# Shaping a minibinder against a barstar-like protein

The surface this binder covers has two parts. One is a helical patch rich in aliphatic and aromatic side chains. The other, beyond a strand bearing histidines, is a rim made largely of loops, where aromatic rings mix with charged groups. Both belong to a barstar (barnase inhibitor) domain-containing protein from Actinomycetes.

Target sequence: MQLTDLPQAKAWVAEVGTFDLRTFTLSNVSIAEACAVATLMSPEFIEYRGCILLRFVFDALDASGVDTWIDHFRGDVQAVETMVNHIHLWEFFKSQSEDEDEALVDLARRMATSWKCSARSQFPERVFAVEFDDGTNDYGPTLAIHTV

Starting binder, 75 residues: RRRSLFELFEEFAKSKGFKSIKDFVESSSEEDVDALIEYLKENVPKISKFEILFFLSLFFSPDSDKFPVIMEKVK

The two are predicted to dock like this:
Amino acid sequence: MQLTDLPQAKAWVAEVGTFDLRTFTLSNVSIAEACAVATLMSPEFIEYRGCILLRFVFDALDASGVDTWIDHFRGDVQAVETMVNHIHLWEFFKSQSEDEDEALVDLARRMATSWKCSARSQFPERVFAVEFDDGTNDYGPTLAIHTV
Amino acid sequence: RRRSLFELFEEFAKSKGFKSIKDFVESSSEEDVDALIEYLKENVPKISKFEILFFLSLFFSPDSDKFPVIMEKVK
């Protein structure tokens, strides 16, 4: 699904007469929105008690929250990483059409690639697996990353 | 259109007379938290219990008296 196939882009073209990424982005995306998306696409990872964790999730849970989950899984690093580093795209973006549903799956697939690259760049001695699902659980696409 | 866990949480809190999610987190009882968990499971039945409980752990501080309630249900 191309951006230009989405209802918002089509409405923009109907109003403006042409599609250009510069003018579309200037008119439709705030700097705060762009920074949020950049954080999701290219997240920082941190190492905490042997686990490689998404920074934005670690910050939300705090060290005490992460400790509780580590203790629950009895120090099983992969189990902790799978729990902490797991997102549903529906929790970040609201889809209002079938076209947007498809675009969100495509976005999640791009995120999976970008997460793997980001994790490898930050922790080059570690091996990562990325789990991607296009929405079989009826709660939107999912993405997870853990060490192997 | 399916509602997110966050939207469901907001709606539940307001339906119980809380002004916001923050108000719910600060003022709810353990019974209110139990009812919330049940509400989320009913509305998103294919998502795992662990995923719902993890979602809620993002809002309840480890210092909160409700955090042990959430974690006990994980067990």

The binder lays its fourth and fifth helices across the patch, while its N-terminal end and the loop before helix 4 meet the rim. Each design below alters the best one so far, called the reference, and is compared with it. All structures and outcomes here are computed by a structural model, so they are plausible but unconfirmed by measurement.

## 1. L58E

Binder L58, in helix 4, rests against target L61. What happens when it becomes glutamate?

Result: The change is computed to be unfavorable, and the starting design remains the reference. The variant cannot be placed reliably, so its contacts are unknown. A charge is probably costly beside the target's nonpolar leucine.

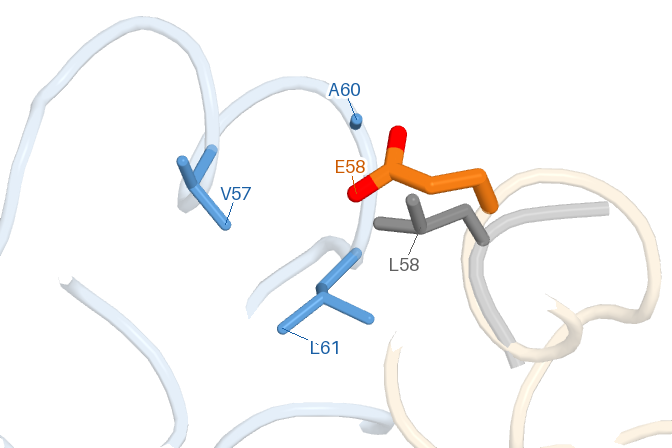
L58E overlaid on the earlier pose near target V57, A60 and L61, with the old side chain gray, the new one orange and target residues blue. Only one of the repeated predictions is pictured each time, with dashes for its possible hydrogen bonds; the text goes by what most predictions agree on, which may be fewer bonds.

## 2. R2H

Near the binder's N terminus, R2 leans on target W90. How does histidine fare there?

Result: R2H is computed to be favorable and enters the reference. H2 keeps W90 and adds target K94, while binder R1 reaches target S97. A compact, mostly neutral ring may fit between tryptophan and lysine better than a long, positive arginine.

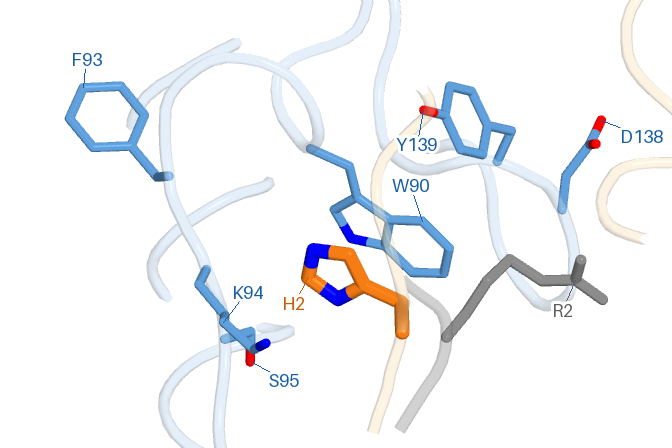
R2H among target W90, F93, K94, S95, D138 and Y139.

## 3. F54M

Binder F54, in helix 4, sits among target V57, L61, W69, M83 and V84. What does methionine do in its place?

Result: The swap is computed to be unfavorable. M54 keeps those neighbors except V57. Binder S4 gains target E91, but binder S57 loses its hydrogen bond to W69. A flexible chain probably fills this pocket less well than a broad, rigid ring.

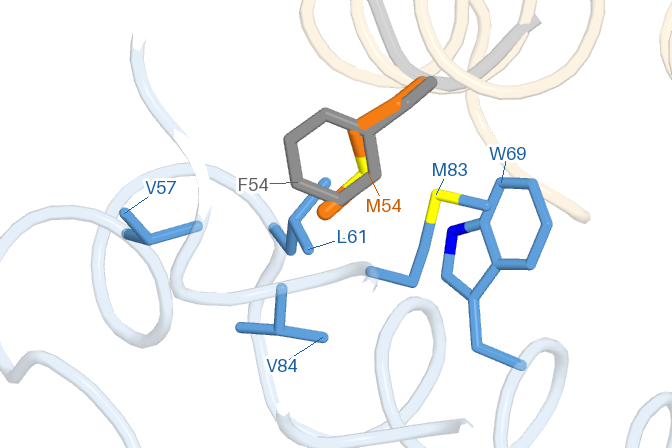
F54M with target V57, L61, W69, M83 and V84.

## 4. K46R/F54H/P62E

In the binder's loops, K46 touches target D138 and P62 touches target S64 and G65, while F54 occupies the pocket. What if they become arginine, glutamate and histidine, respectively?

Result: Together the changes are computed to be unfavorable. R46 keeps D138, H54 retains only target L61 and V84, and E62 lies near the like charge of target D62. The hydrogen bond to target W69 also goes. A polar ring in the pocket and charge repulsion are both plausible causes.

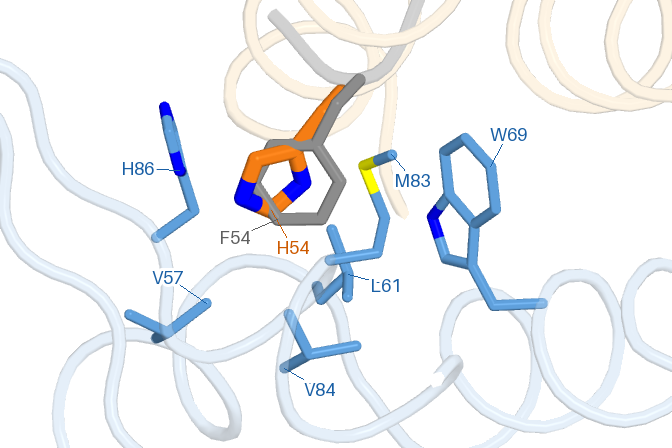
F54H with target V57, L61, W69, M83, V84 and H86.

## 5. L5M/E7M

In binder helix 1, L5 lies against target Y139 and forms a backbone hydrogen bond to it, while E7 makes a salt bridge with target K94. How do two methionines compare?

Result: This pair is computed to be strongly unfavorable, and no dependable pose emerges. Methionine cannot form the salt bridge, which may matter, but the two changes cannot be separated here.

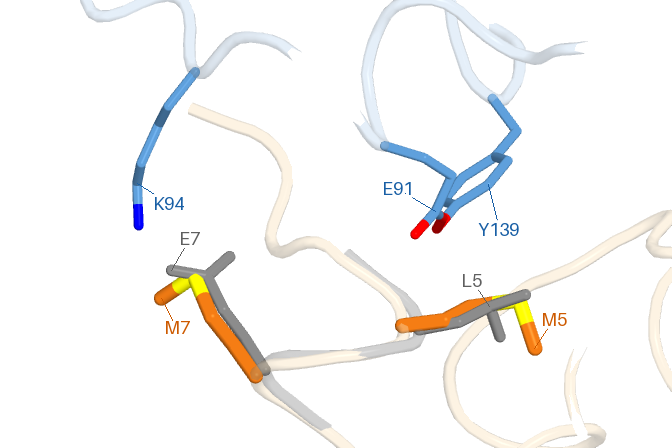
L5M/E7M overlaid on the earlier pose, with target E91, K94 and Y139.

## 6. R1S/K41R/V44K

Binder R1 touches target Q96 and S97 and pairs with D101. K41, in helix 3, has no lasting target contact, and loop residue V44 meets target Y139. What comes of serine, arginine and lysine at these positions?

Result: The combination is computed to be unfavorable. S1 only grazes target S95, K44 only brushes target W90 and D138, and binder L5 loses its backbone bond to Y139. Weakened contact along the rim is a possible explanation.

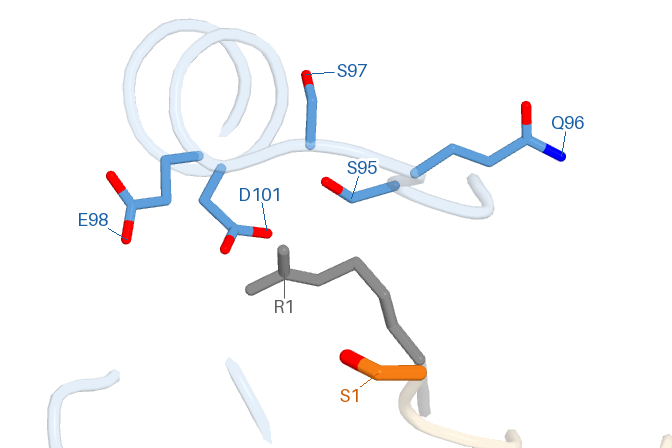
R1S near target S95, Q96, S97, E98 and D101.

## 7. F50I

Binder F50, in helix 4, contacts target W69, H72, F73 and M83. What is the effect of trading its ring for isoleucine?

Result: The trade is computed to be favorable, so the reference now carries R2H/F50I. I50 gives up H72 but keeps the rest. Binder S4 gains target E91, and L5 stops resting on target Y139. The contacts alone do not explain the gain, though a smaller, branched side chain may sit more comfortably among these rings.

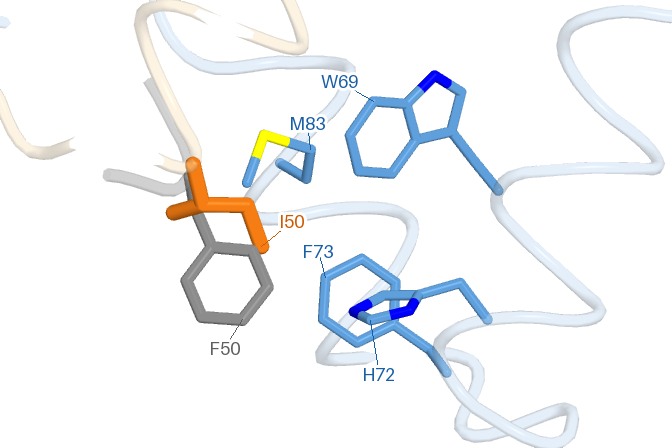
F50I with target W69, H72, F73 and M83.

## 8. L5V

Binder L5 now touches target E91 and makes backbone hydrogen bonds to E91 and Y139. How does the shorter valine do?

Result: Valine is computed to be unfavorable. It keeps both bonds and even rests against Y139, but binder I47 loses target H88 and Y139. The cost may lie in that neighboring loop, or in valine's weaker preference for helices.

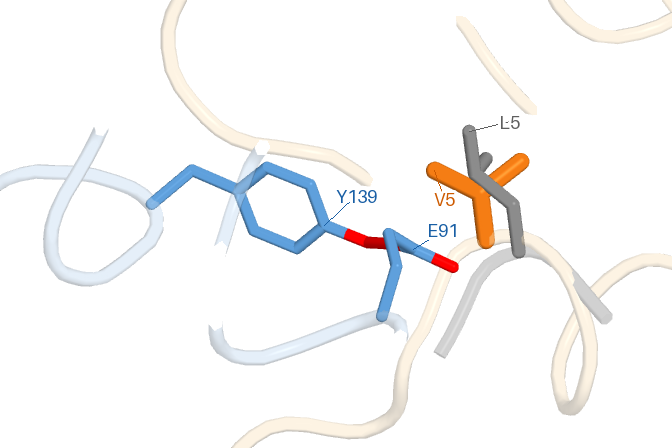
L5V beside target E91 and Y139.

## 9. S20N

Binder S20 lies in a loop with no persistent target contact. Does asparagine make a difference?

Result: The change is computed to be neutral and is not carried forward. N20 does not engage the target either, and one small polar residue probably serves this loop as well as another.

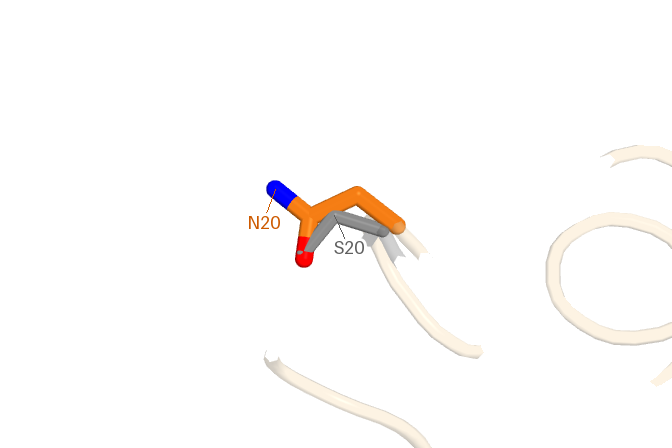
S20N, with no target residue near enough to draw.

## 10. R3E/L5V/L58G

Binder R3 skims target Y139, L5 bonds through its backbone to target E91 and Y139, and L58 covers target L61. What follows from glutamate, valine and glycine in their places?

Result: The design is computed to be strongly unfavorable. E3 has no stable contact, V5 loses the Y139 bond, and G58 hardly reaches target A60 and L61. Binder E51 also loses its hydrogen bond to target H86. L5V is unfavorable alone, and glycine may add to the cost by removing a hydrophobic side chain and loosening helix 4.

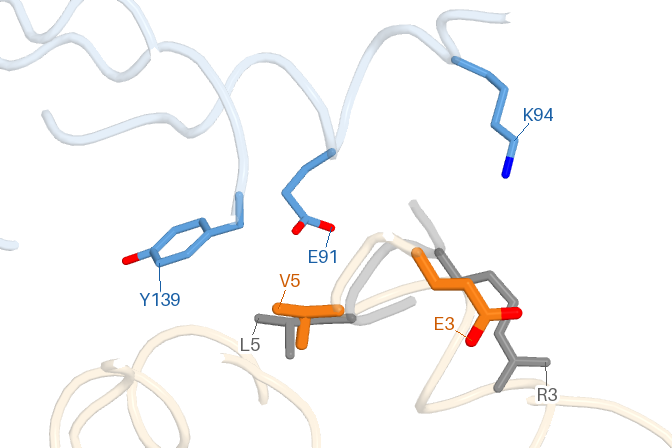
L5V and R3E with target E91, K94 and Y139.

## 11. S4G/F67W

Binder S4, just before helix 1, touches target E91, and F67, in helix 5, lies on target T68. What if the first shrinks to glycine and the second grows to tryptophan?

Result: These changes are computed to be strongly unfavorable, leaving the binder's placement uncertain. Glycine could make the N terminus too flexible, or tryptophan could crowd T68, but there are no trustworthy contacts to judge from.

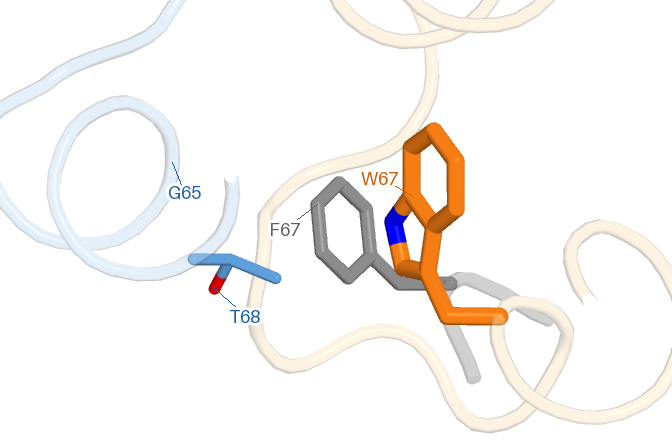
F67W overlaid on the earlier pose beside target G65 and T68.

## 12. V44M/L58Y

Binder V44 meets target Y139, and L58 meets target L61. How do the larger methionine and tyrosine fare?

Result: The larger pair is computed to be unfavorable. Both keep their partners, and Y58 adds target A60. Some contacts form elsewhere, but binder H2 loses target K94, F54 loses target V57, and L5 loses its backbone bond to Y139. The extra bulk may shift how the binder sits.

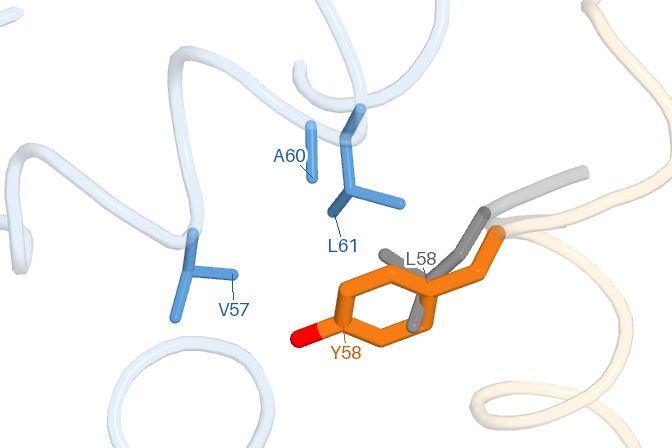
L58Y with target V57, A60 and L61.

## 13. K46Q/I47L

In the loop before helix 4, binder K46 touches target N137 and D138, and I47 touches target H88 and Y139. What do glutamine and leucine bring?

Result: The pair is computed to be favorable, and both changes join the reference. Q46 hydrogen-bonds to the backbone of D138 and lies against D138 and Y139. L47 keeps isoleucine's partners, while binder E51 loses its bond to target H86. The new hydrogen bond may anchor the loop, although leucine's shape could also contribute.

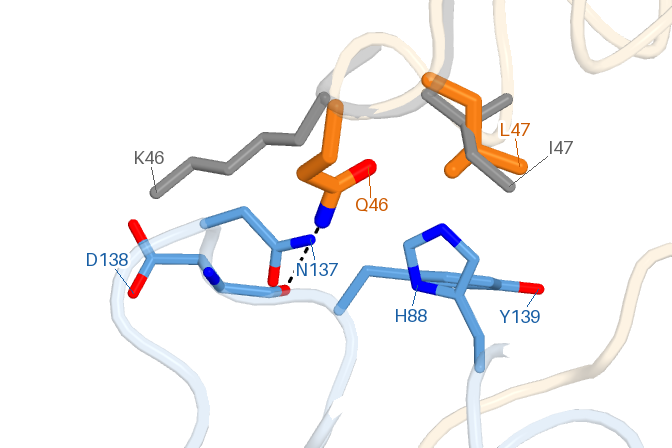
K46Q/I47L with target H88, N137, D138 and Y139.

## 14. H2E/S57I

Binder H2 nestles against target W90 and K94, with backbone-mediated hydrogen bonds to each. S57, in helix 4, touches and hydrogen-bonds to target W69. What happens with glutamate and isoleucine?

Result: The outcome is computed to be strongly unfavorable, with no reliable bound arrangement. Isoleucine lacks serine's hydroxyl, and glutamate puts a charge where a ring meets W90. Either could be responsible.

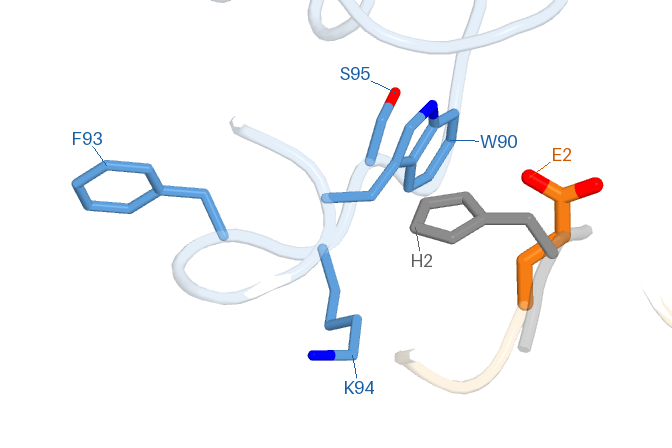
H2E overlaid on the earlier pose among target W90, F93, K94 and S95.

## 15. I21V/V44L/P68K

Binder I21, in helix 2, and P68, in helix 5, make no sustained target contact, while V44 touches target Y139. How does the design respond to valine at 21, leucine at 44 and lysine at 68?

Result: The set is computed to be favorable and is added to the reference. L44 keeps Y139, and V21 and K68 stay off the interface. Binder H2 loses its bond to target W90, and S4 and L5 lose links to target E91, so contacts do not explain the gain. Leucine may cover the tyrosine better, or removing proline may steady helix 5.

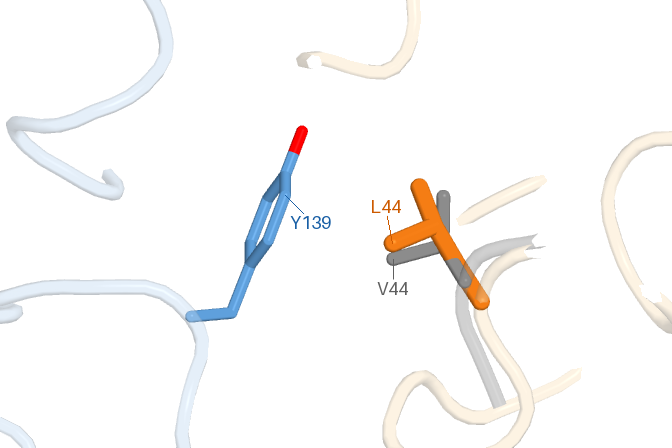
V44L beside target Y139.

## 16. V74A

Near the binder's C terminus, V74 rests on target W69 and H72. What does trimming it to alanine do?

Result: Trimming is computed to make little difference, and the reference keeps valine. A74 retains only W69, and binder I50 loses target F73. This edge of the interface seems to tolerate a smaller side chain.

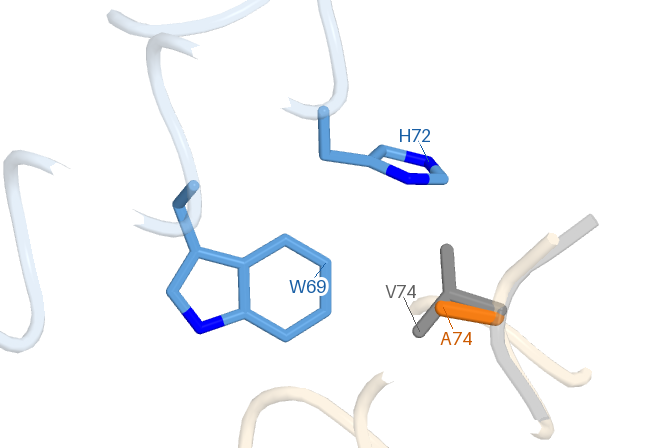
V74A with target W69 and H72.

## 17. R1S

Binder R1 touches target Q96 and forms a salt bridge with target D101. How does serine fare as the only change?

Result: R1S is computed to be about neutral, and arginine stays. S1 makes only glancing contact with target K94 and S95, so the salt bridge appears dispensable, perhaps because water competes for it. This points toward V44K or K41R as the cost in design 6, although the reference has since changed.

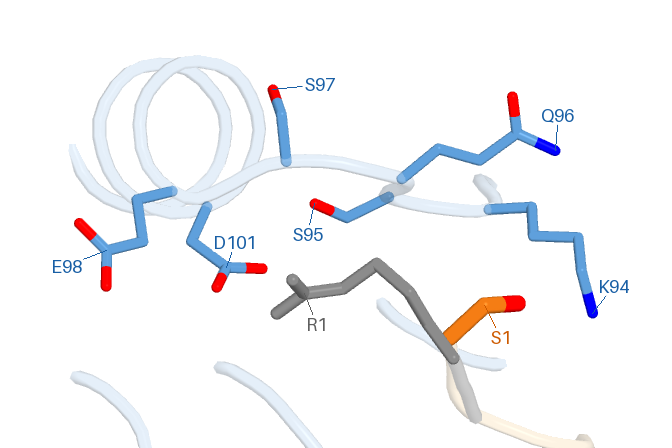
R1S near target K94, S95, Q96, S97, E98 and D101.

## 18. F54I

Binder F54 still lies among target V57, L61, W69, M83 and V84. What happens when isoleucine replaces this ring?

Result: The replacement is computed to be strongly unfavorable, and no pose can be trusted. Isoleucine is hydrophobic but probably lacks the reach and flat shape this pocket needs, in line with the methionine and histidine designs.

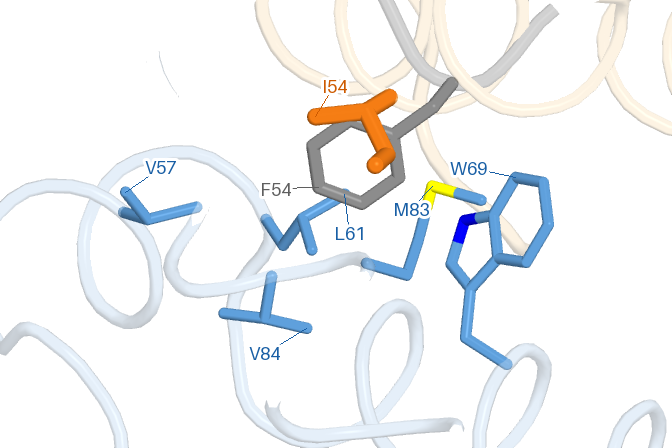
F54I overlaid on the earlier pose with target V57, L61, W69, M83 and V84.

## The final design

The best design overall is design 15, which carries R2H/I21V/V44L/K46Q/I47L/F50I/P68K and is computed to be far more favorable than the start.

Final sequence: RHRSLFELFEEFAKSKGFKSVKDFVESSSEEDVDALIEYLKENLPQLSKIEILFFLSLFFSPDSDKFKVIMEKVK

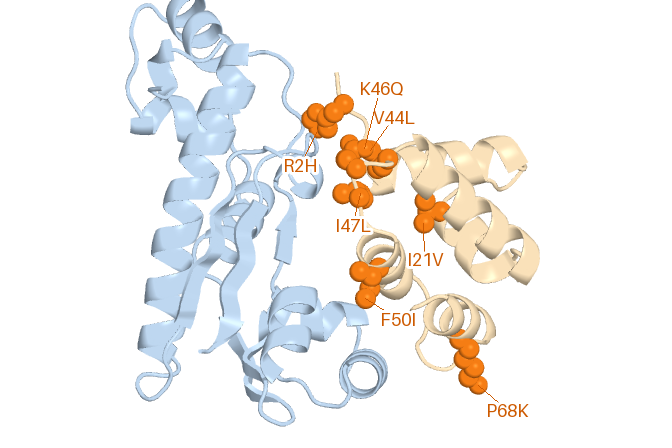
The final complex, with the target pale blue, the binder pale orange and side chains that differ from the start as orange spheres.

## What this target wants from a binder

On the helical patch, the predictions favor hydrophobic side chains of particular shapes, presented by binder helix 4. Position 54 prefers phenylalanine in the pocket formed by target V57, L61, W69, M83 and V84, whereas position 50 prefers isoleucine to phenylalanine. Leucine suits position 58, against target L61. The best design also keeps hydrogen bonds from binder S57 to target W69 and from E51 to target H88, and keeps F67 and M71 on target T68, though none of these is tested alone.

At the rim, they favor histidine at binder position 2, beside target W90 and K94, and leucine at 5, with its backbone bond to target Y139. Binder E7 retains its salt bridge to K94. Leucines at 44 and 47 against Y139, and glutamine at 46 bonding to the backbone of target D138, are supported as parts of combined changes. Binder positions 1, 20 and 74 look more forgiving.

The predictions argue against replacing the phenyl ring at 54, placing a negative charge at 58 or shortening 5 to valine. With less certainty, since the changes come in groups, they also discourage glycine at 4 or 58, extra bulk at 57, 58 or 67, lysine at 44, and glutamate at 2 or 62.